# Substitutions in a nanobody modelled against acetylornithine aminotransferase

The target was acetylornithine aminotransferase from the Pseudomonas syringae group.

Target sequence: MACRVGCTVIDIIEQQALVENAALQGRQLLAGLRNALGAHPNVLDVRGQGLMIGIELRQAIPELTRIAAEDHGLLINVTRGKIIRLLPPLVLDAAEVAQIVQGLAATLDSACDRSFVRSA

Starting nanobody, numbered sequentially along the chain: QVQLQESGGGLVQAGGSLRLSCAASGSISSIIEAGWYRQAPGKEREFVAAIDDLGFTDYADSVKGRFTISRDNAKNTVYLQMNSLKPEDTAVYYCAVALDMFTAFSYWGQGTQVTVSS

Predicted structure:
């Protein structure tokens, strides 16, 4: 099995399957985040393209990256405290999508609860 | 290597408008975020505006409603439309870009002077 044409076709099939999974899981992730966060008082917008997801906050939360990582096991980037960007792995299944949605919702609830109920 | 070249600065009367451009060249695979900063003499460099690859924009409070950031990905160019200019907007304006999501702005232009006279 040393046919260069055959190897090229196999590579193309594998690339298309990765692209199709990213598109499917990206749509599910975006829909889940919009459903879980769309009514959240500090969430202005949720946008996505494939697995590239961004969430715009009304009020900046400076500690959000730390809270996400330490308390909920999520890696996120939060630009100037206001724009959350997710970098999900290229290979993602439906259970992992659900975990990301739940974890991010919990992250925001934790951060808002601390802000609202924090004593001096 | 990425190189940034600002243009469009100059002298303008208060209330006037200018449009700054920032052309990016070199080994560019993707610009994740682009922004504008400014520095007046004797002051710290301050954030003005930014736009990312999903179209989210952010503005300093002092320029909201007067300045608009935009980008043309086909030309690898970022723009700052500055309207209703005030003498307080006088500064050297710097373009900056980030090429990945976890890196702060890593590439900076040399700056273009904007001077707003009263």
């Amino acid at each position: 099995m040393a046919c260069r044409v055959g190897c090229t076709v196999i590579d193309i099939i594998e690339q298309q399957a990765l692209v199709e999974n990213a598109a499917l899981q990206g749509r599910q992730l975006l829909a889940g985040l919009r459903n879980a966060l769309g009514a959240h008082p500090n969430v202005l917008d949720v946008r996505g393209q494939g697995l590239m997801i961004g969430i715009e906050l009304r009020q900046a939360i400076p500690e959000l990256t730390r809270i996400a990582a330490e308390d909920h096991g999520l890696l996120i980037n939060v630009t100037r405290g206001k724009i959350i960007r997710l970098l999900p792995p290229l290979v993602l299944d439906a259970a992992e999508v659900a975990q990301i949605v739940q974890g991010l919702a919990a992250t925001l609830d934790s951060a808002c609860d601390r802000s609202f109920v924090r004593s001096a | 290597q990425v190189q940034l070249q600002e243009s469009g600065g100059g002298l303008v009367q208060a209330g006037g408008s200018l449009r700054l451009s920032c052309a990016a060249s070199g080994s560019i695979s993707s610009i994740i975020e682009a922004g504008w900063y400014r520095q007046a003499p004797g002051k710290e460099r301050e954030f003005v505006a930014a736009i990312d690859d999903l179209g989210f924009t952010d503005y300093a409070d002092s320029v909201k409603g007067r300045f608009t950031i935009s980008r043309d990905n086909a030309k690898n160019t970022v723009y700052l439309q500055m309207n209703s200019l005030k003498p307080e907007d006088t500064a050297v304006y710097y373009c900056a870009v980030a090429l990945d999501m976890f890196t702060a702005f890593s590439y900076w232009g040399q700056g273009t002077q904007v001077t707003v006279s009263s």

All structures were computed, and every binding effect is a prediction from them rather than a measurement.

## Round 1

The binder received Asp53Ser and Phe56Tyr in CDR2. Asp53 had formed a salt bridge with target Arg85, and Phe56 had rested against target Asp45, Arg47, Gly54, Glu56 and Ile83. So edited, the binder was predicted to bind far less strongly, and the starting design remained the template. No reliable pose emerged, and the lost charge could not be separated from the added hydroxyl as a cause.

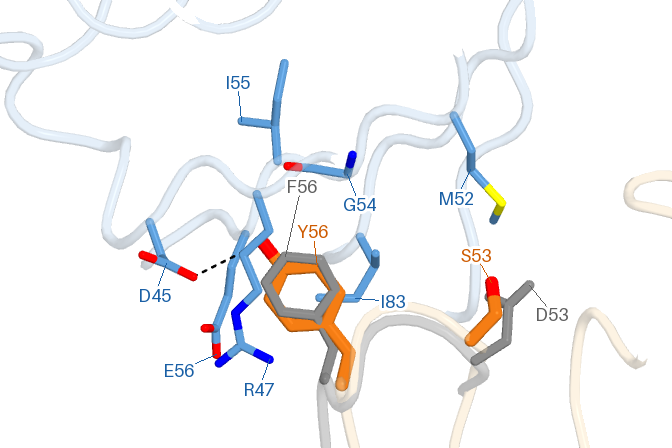
Phe56Tyr and Asp53Ser, with old side chains gray, new ones orange, and target residues including Arg47, Met52 and Ile83 blue. Dashes in these pictures mark polar contacts in a single prediction; the discussion ignores those that don't recur across predictions.

## Round 2

Met101Phe replaced a CDR3 residue that touched target Arg85 and Leu87 and made a backbone hydrogen bond to target Asn77. Computed binding was on par with the template, which was retained. Phe101 kept these contacts and also leaned on Asn77, suggesting that either hydrophobic side chain fitted.

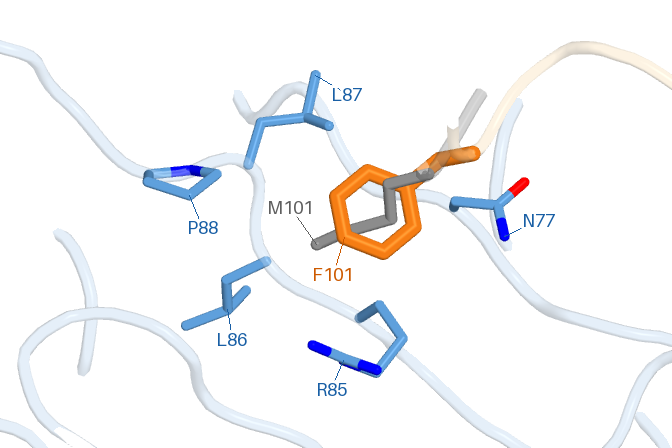
Met101Phe beside target Asn77, Arg85 and Leu87.

## Round 3

Leu54Asp in CDR2 was paired with Phe105Ile in CDR3. Leu54 had nestled against target Gly48, Met52, Ile53 and Arg85, its backbone hydrogen-bonded to Arg47, while Phe105 only grazed target Arg80. The modelled complex was much less tight than the template's, and the pair was dropped. The pose was uncertain, but burying a carboxylate in leucine's place was plausibly costly.

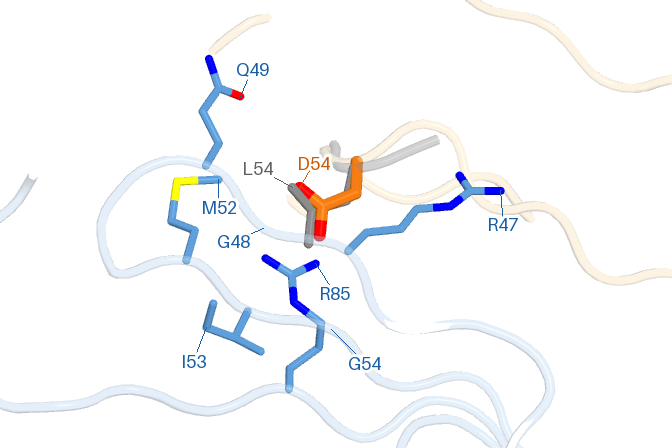
Leu54Asp overlaid on the template's pose, with target Arg47, Met52 and Ile53.

## Round 4

Asp58Gln neutralized a CDR2 residue that had formed salt bridges with target Arg80 and Lys82. For this substitution, the prediction was tighter binding, and the variant became the template. Gln58 hydrogen-bonded to target Thr79, including its backbone, and to Arg80, and lay against Arg80 and Ile83. The longer amide's fit apparently outweighed the loss of the salt bridges and of binder Met101's contact with target Leu87.

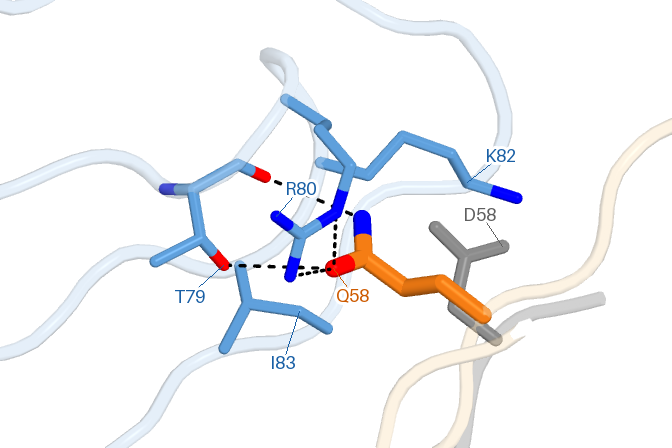
Asp58Gln among target Thr79, Arg80, Lys82 and Ile83.

## Round 5

Asp52Gln and Asp53Leu replaced neighbouring CDR2 residues, each salt-bridged to target Arg85. In the models, the variant bound less favorably than the template and was set aside. Gln52 hydrogen-bonded to target Thr79 and Arg85 and touched Ile83, while Leu53 met target Met52. Arg85 lost contact with binder Leu54 and instead engaged binder Ile32, Glu33 and Met101, which seemingly did not make up for the aspartates.

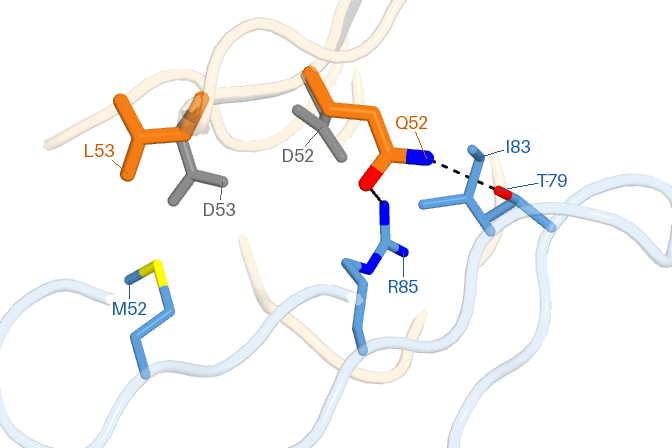
Asp52Gln and Asp53Leu with target Met52, Thr79, Ile83 and Arg85.

## Round 6

The binder received Phe56Arg and Met101Thr. Phe56 had covered the target strands around Arg47, Ile55 and Ile83, and Met101 had contacted target Asn77 and Arg85. Modelled with the target, the variant appeared a far weaker binder and was not kept. It had no dependable placement. A positive charge near target Arg47 may have been unfavorable, although Thr101 could also have contributed.

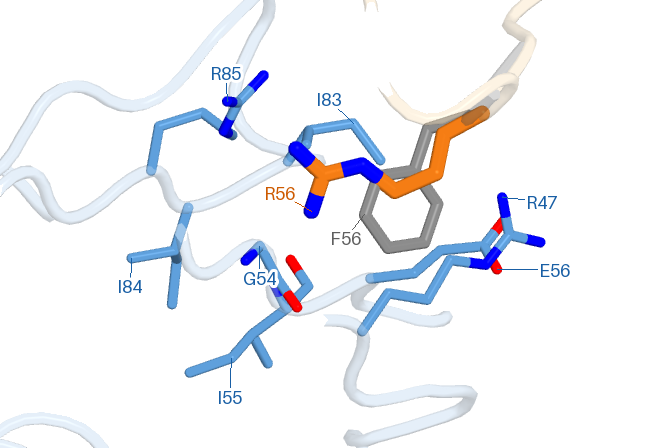
Phe56Arg overlaid on the template's pose, with target Arg47, Glu56 and Ile83.

## Round 7

Thr57Arg in CDR2 accompanied Phe102Glu in CDR3. In the template, Thr57 only brushed target Glu56, and Phe102 had no persistent contact. With these substitutions the binder was expected to bind more strongly, and it became the template. Arg57 and Glu102 made only marginal contact with target Glu56 and Leu87, respectively, so the contacts did not explain the gain.

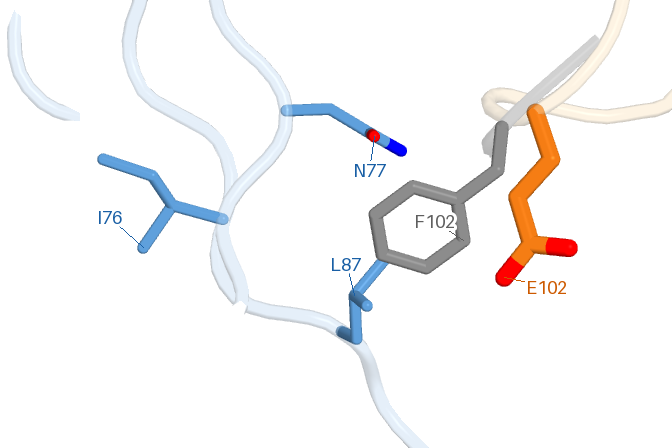
Phe102Glu near target Ile76, Asn77 and Leu87.

## Round 8

Ala50Asp and Leu54Thr both altered CDR2. Ala50 had skimmed target Arg80, and Leu54 had filled the site by target Met52 and Ile53. This variant's predicted binding was far weaker, leaving the template unchanged. No pose could be trusted. Threonine may have been too short and polar to replace leucine, but its effect was not isolated.

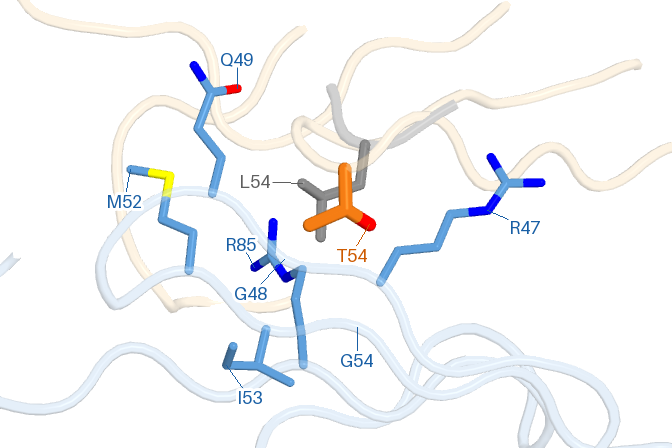
Leu54Thr with target Gly48, Met52, Ile53 and Arg85.

## Round 9

Asp53Leu was tested alone, replacing the binder aspartate that touched target Met52 and paired with Arg85. The complex was computed to be less tight, and the template stood. Leu53 still met Met52, but Arg85 again lost binder Leu54 and paired with binder Glu33. Binder Met101 also lost its hydrogen bond to target Asn77. Added packing on target Arg47 and Met52 did not compensate, suggesting that Asp53 helped to position Arg85.

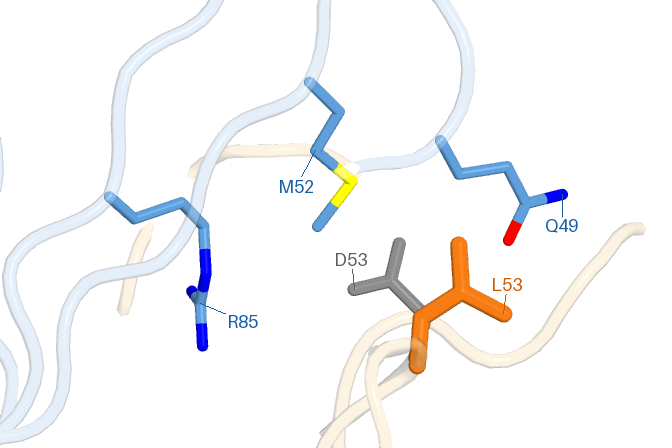
Asp53Leu beside target Gln49, Met52 and Arg85.

## Round 10

Asp52Tyr and Asp53Ser replaced the binder aspartates paired with target Arg85. Here the prediction was much looser binding, and neither substitution was kept. The variant lacked a well-defined pose, but the result was consistent with Arg85 favoring acidic partners. Tyrosine's bulk may have added to the cost.

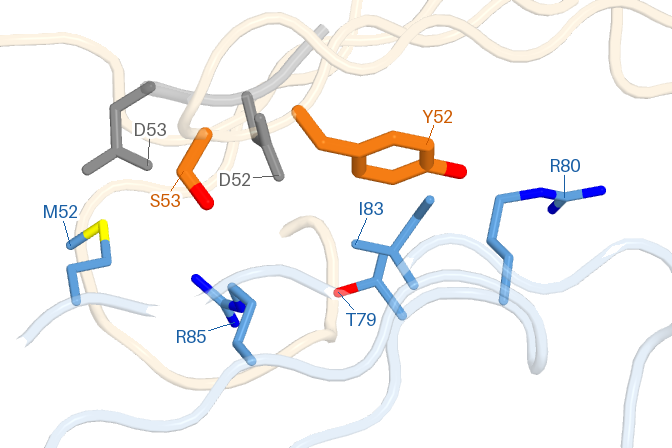
Asp52Tyr and Asp53Ser with target Met52, Thr79 and Arg85.

## Round 11

Asp100Ser and Met101Phe were combined in CDR3. Asp100 had no lasting contact, whereas Met101 touched target Arg85 and bonded through its backbone to target Asn77. In the modelled complex, the variant bound about as favorably as the template, which stayed in place. Ser100 likewise found no steady partner, and Phe101 again added packing on Asn77 without evident benefit.

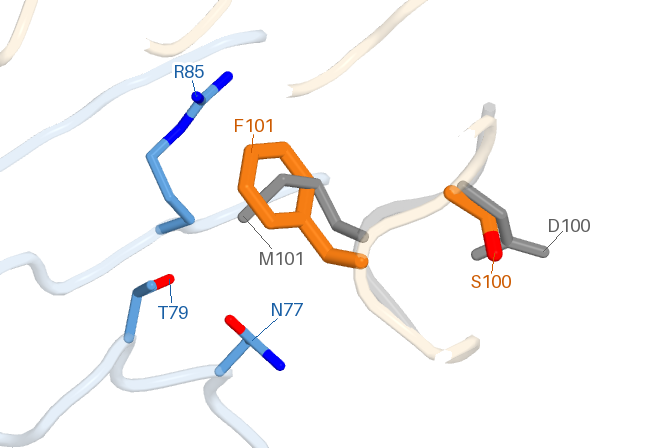
Met101Phe and Asp100Ser with target Asn77, Thr79 and Arg85.

## Round 12

The binder received Leu54Gln and Gln58Glu. Leu54 had lain against target Met52 and Ile53, and Gln58 had hydrogen-bonded to target Arg80 and the Thr79 backbone. As modelled, the variant seemed a much weaker binder and was discarded. Its placement was unresolved. Either change could have mattered, since Gln54 made a hydrophobic position polar and Glu58 lacked an amide hydrogen-bond donor.

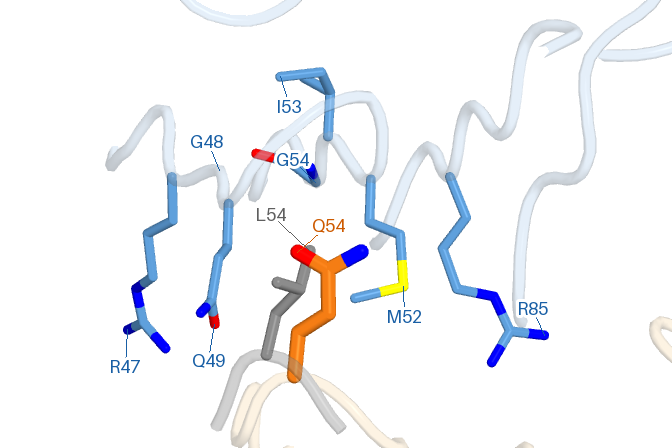
Leu54Gln among target Arg47, Met52, Ile53 and Arg85.

## Round 13

Asp53Gly removed the binder side chain that contacted target Met52 and Arg85. After this substitution, the binder was predicted to bind less strongly, so the template was kept. Gly53 scarcely reached target Gln49 and Met52. Binder Leu54 gained packing on target Arg47, but both it and binder Asp52 lost Arg85, and binder Met101 lost its bond to target Asn77. Asp53 again appeared to organize the neighbouring contacts.

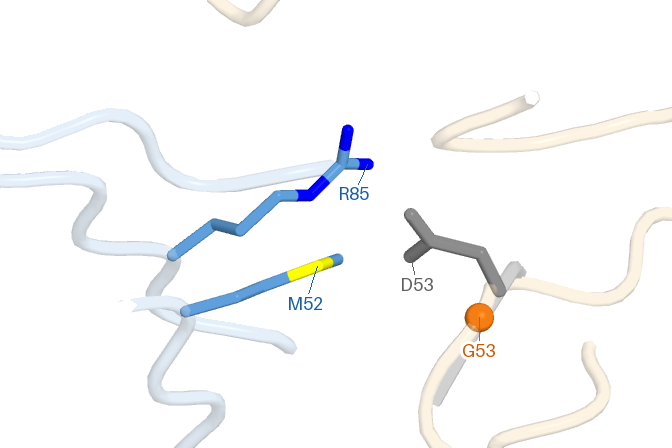
Asp53Gly beside target Met52 and Arg85.

## Round 14

Leu54Asp was combined with the reversion Glu102Phe. Binder Leu54 had contacted target Gly48, Met52, Ile53 and Arg85, while Glu102 only grazed target Leu87. Computed binding was far weaker than that of the template, which was retained. No credible pose was found. Because earlier templates had tolerated Phe102, Asp54 was the likelier cause.

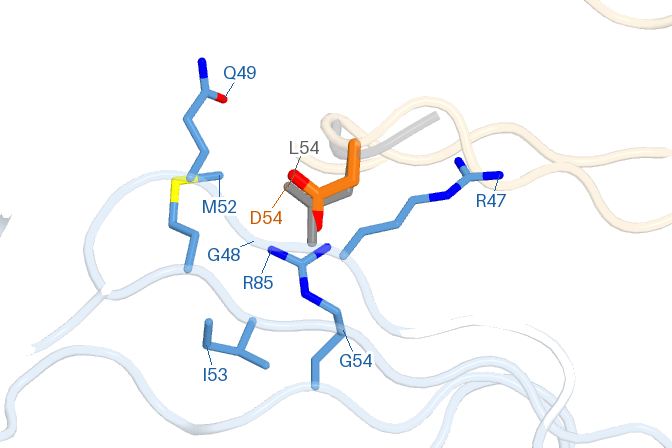
Leu54Asp overlaid on the template's pose, with target Gly48, Met52 and Arg85.

## Round 15

Phe56Ala replaced the binder ring that spanned target Asp45, Arg47, Gly54, Ile55, Glu56 and Ile83. The predicted complex was far less tight, and the substitution was rejected. Ala56 made only glancing contact with target Arg47, Glu56 and Ile83. This single change suggested that the strand surface needed broad coverage, which a methyl group could not supply.

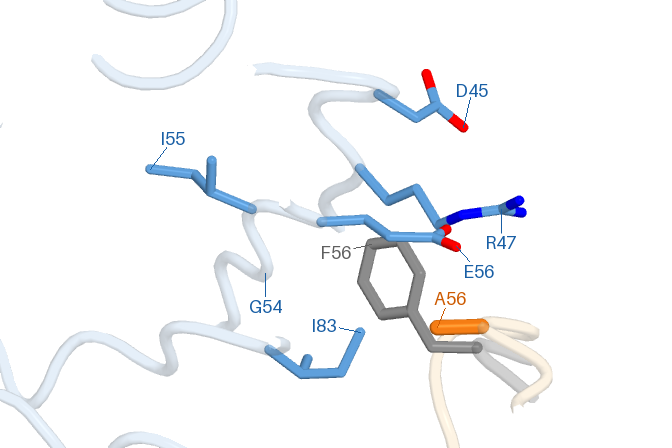
Phe56Ala with target Asp45, Arg47, Glu56 and Ile83.

## Round 16

The reversion Gln58Asp accompanied Glu102Ala. Binder Gln58 had engaged target Thr79, Arg80 and Ile83, and Glu102 had just reached target Leu87. For this pair, looser binding was predicted, and the template was unchanged. Asp58 formed a salt bridge with Arg80 but gave up Thr79 and Ile83, while Ala102 brushed target Asn77. This agreed with round 4, although Ala102 may have contributed.

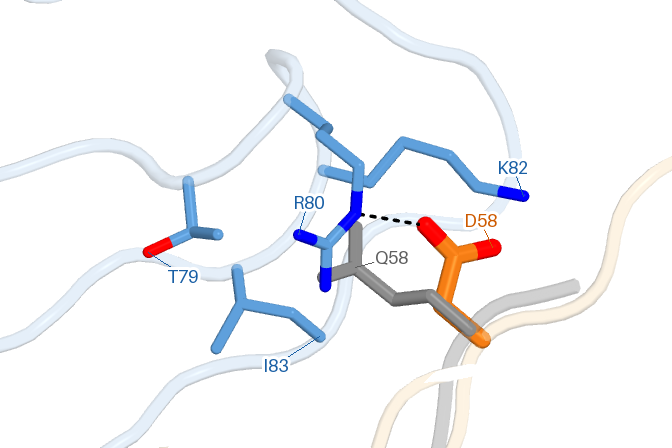
Gln58Asp among target Thr79, Arg80, Lys82 and Ile83.

## Round 17

Glu33Trp replaced the CDR1 residue that formed a salt bridge with target Arg80. In the models, the variant bound far less favorably than the template and was not carried forward. Without a reliable pose, the lost charge and crowding by the large indole ring both remained possible explanations.

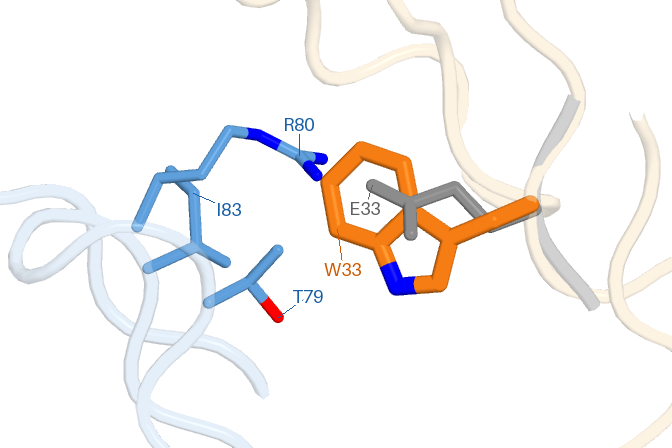
Glu33Trp overlaid on the template's pose, with target Thr79, Arg80 and Ile83.

## Round 18

Ile32Val in CDR1 was paired with Met101Phe. Binder Ile32 had no stable contact, and Met101 had engaged target Asn77 and Arg85. Modelled in the complex, the variant appeared a stronger binder and became the template. Val32 also lacked a steady contact, while Phe101 kept the backbone bond to Asn77 and lay against target Asn77, Thr79 and Arg85. Reaching Thr79 may have helped, but Phe101 had brought no gain in rounds 2 and 11, so neither substitution could be credited alone.

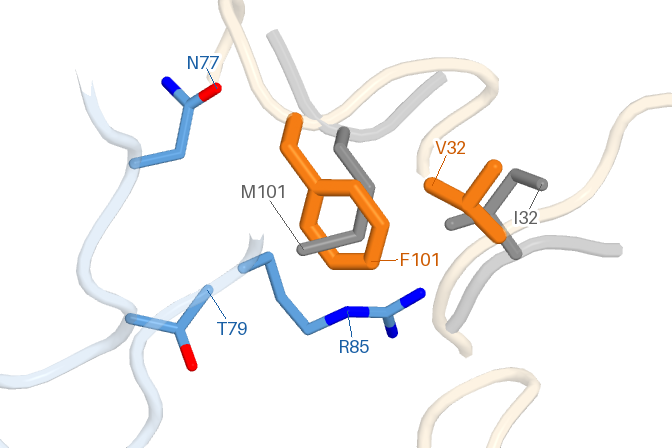
Met101Phe and Ile32Val with target Asn77, Thr79 and Arg85.

## Final design and target preferences

The round 18 variant was the best overall, with predicted binding far stronger than the starting nanobody's and a confidently modelled interface. It carried Ile32Val, Thr57Arg, Asp58Gln, Met101Phe and Phe102Glu.

Final sequence: QVQLQESGGGLVQAGGSLRLSCAASGSISSIVEAGWYRQAPGKEREFVAAIDDLGFRQYADSVKGRFTISRDNAKNTVYLQMNSLKPEDTAVYYCAVALDFETAFSYWGQGTQVTVSS

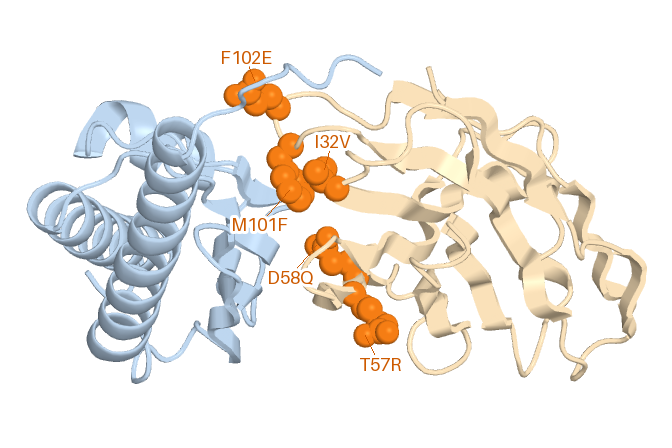
The final complex, with the target pale blue, the binder pale orange, and side chains differing from the start as orange spheres.

The predictions favored a binder with hydrophobic CDR2 side chains on the target's strands and acidic partners for the nearby arginines. Binder Leu54 lay by target Met52 and Ile53, binder Phe56 covered the adjacent surface, and the backbone at binder positions 54 and 55 bonded to target Arg47. Binder Asp52 and Asp53 held target Arg85, while binder Glu33 paired with target Arg80, which also rested on framework Phe47.

Acidity was not preferred everywhere: at binder position 58, a neutral glutamine reaching target Thr79 was favored over aspartate. Position 101 accepted methionine or phenylalanine, with its backbone bonded to target Asn77. Binder Val32, Arg57 and Glu102 arrived in favorable pairs but had no clear interface role.

The predictions argued against shrinking binder Phe56, removing the carboxylate of Asp53, or replacing Glu33 with tryptophan. They also disfavored every variant with a polar or charged residue at position 54, although that position was never changed alone.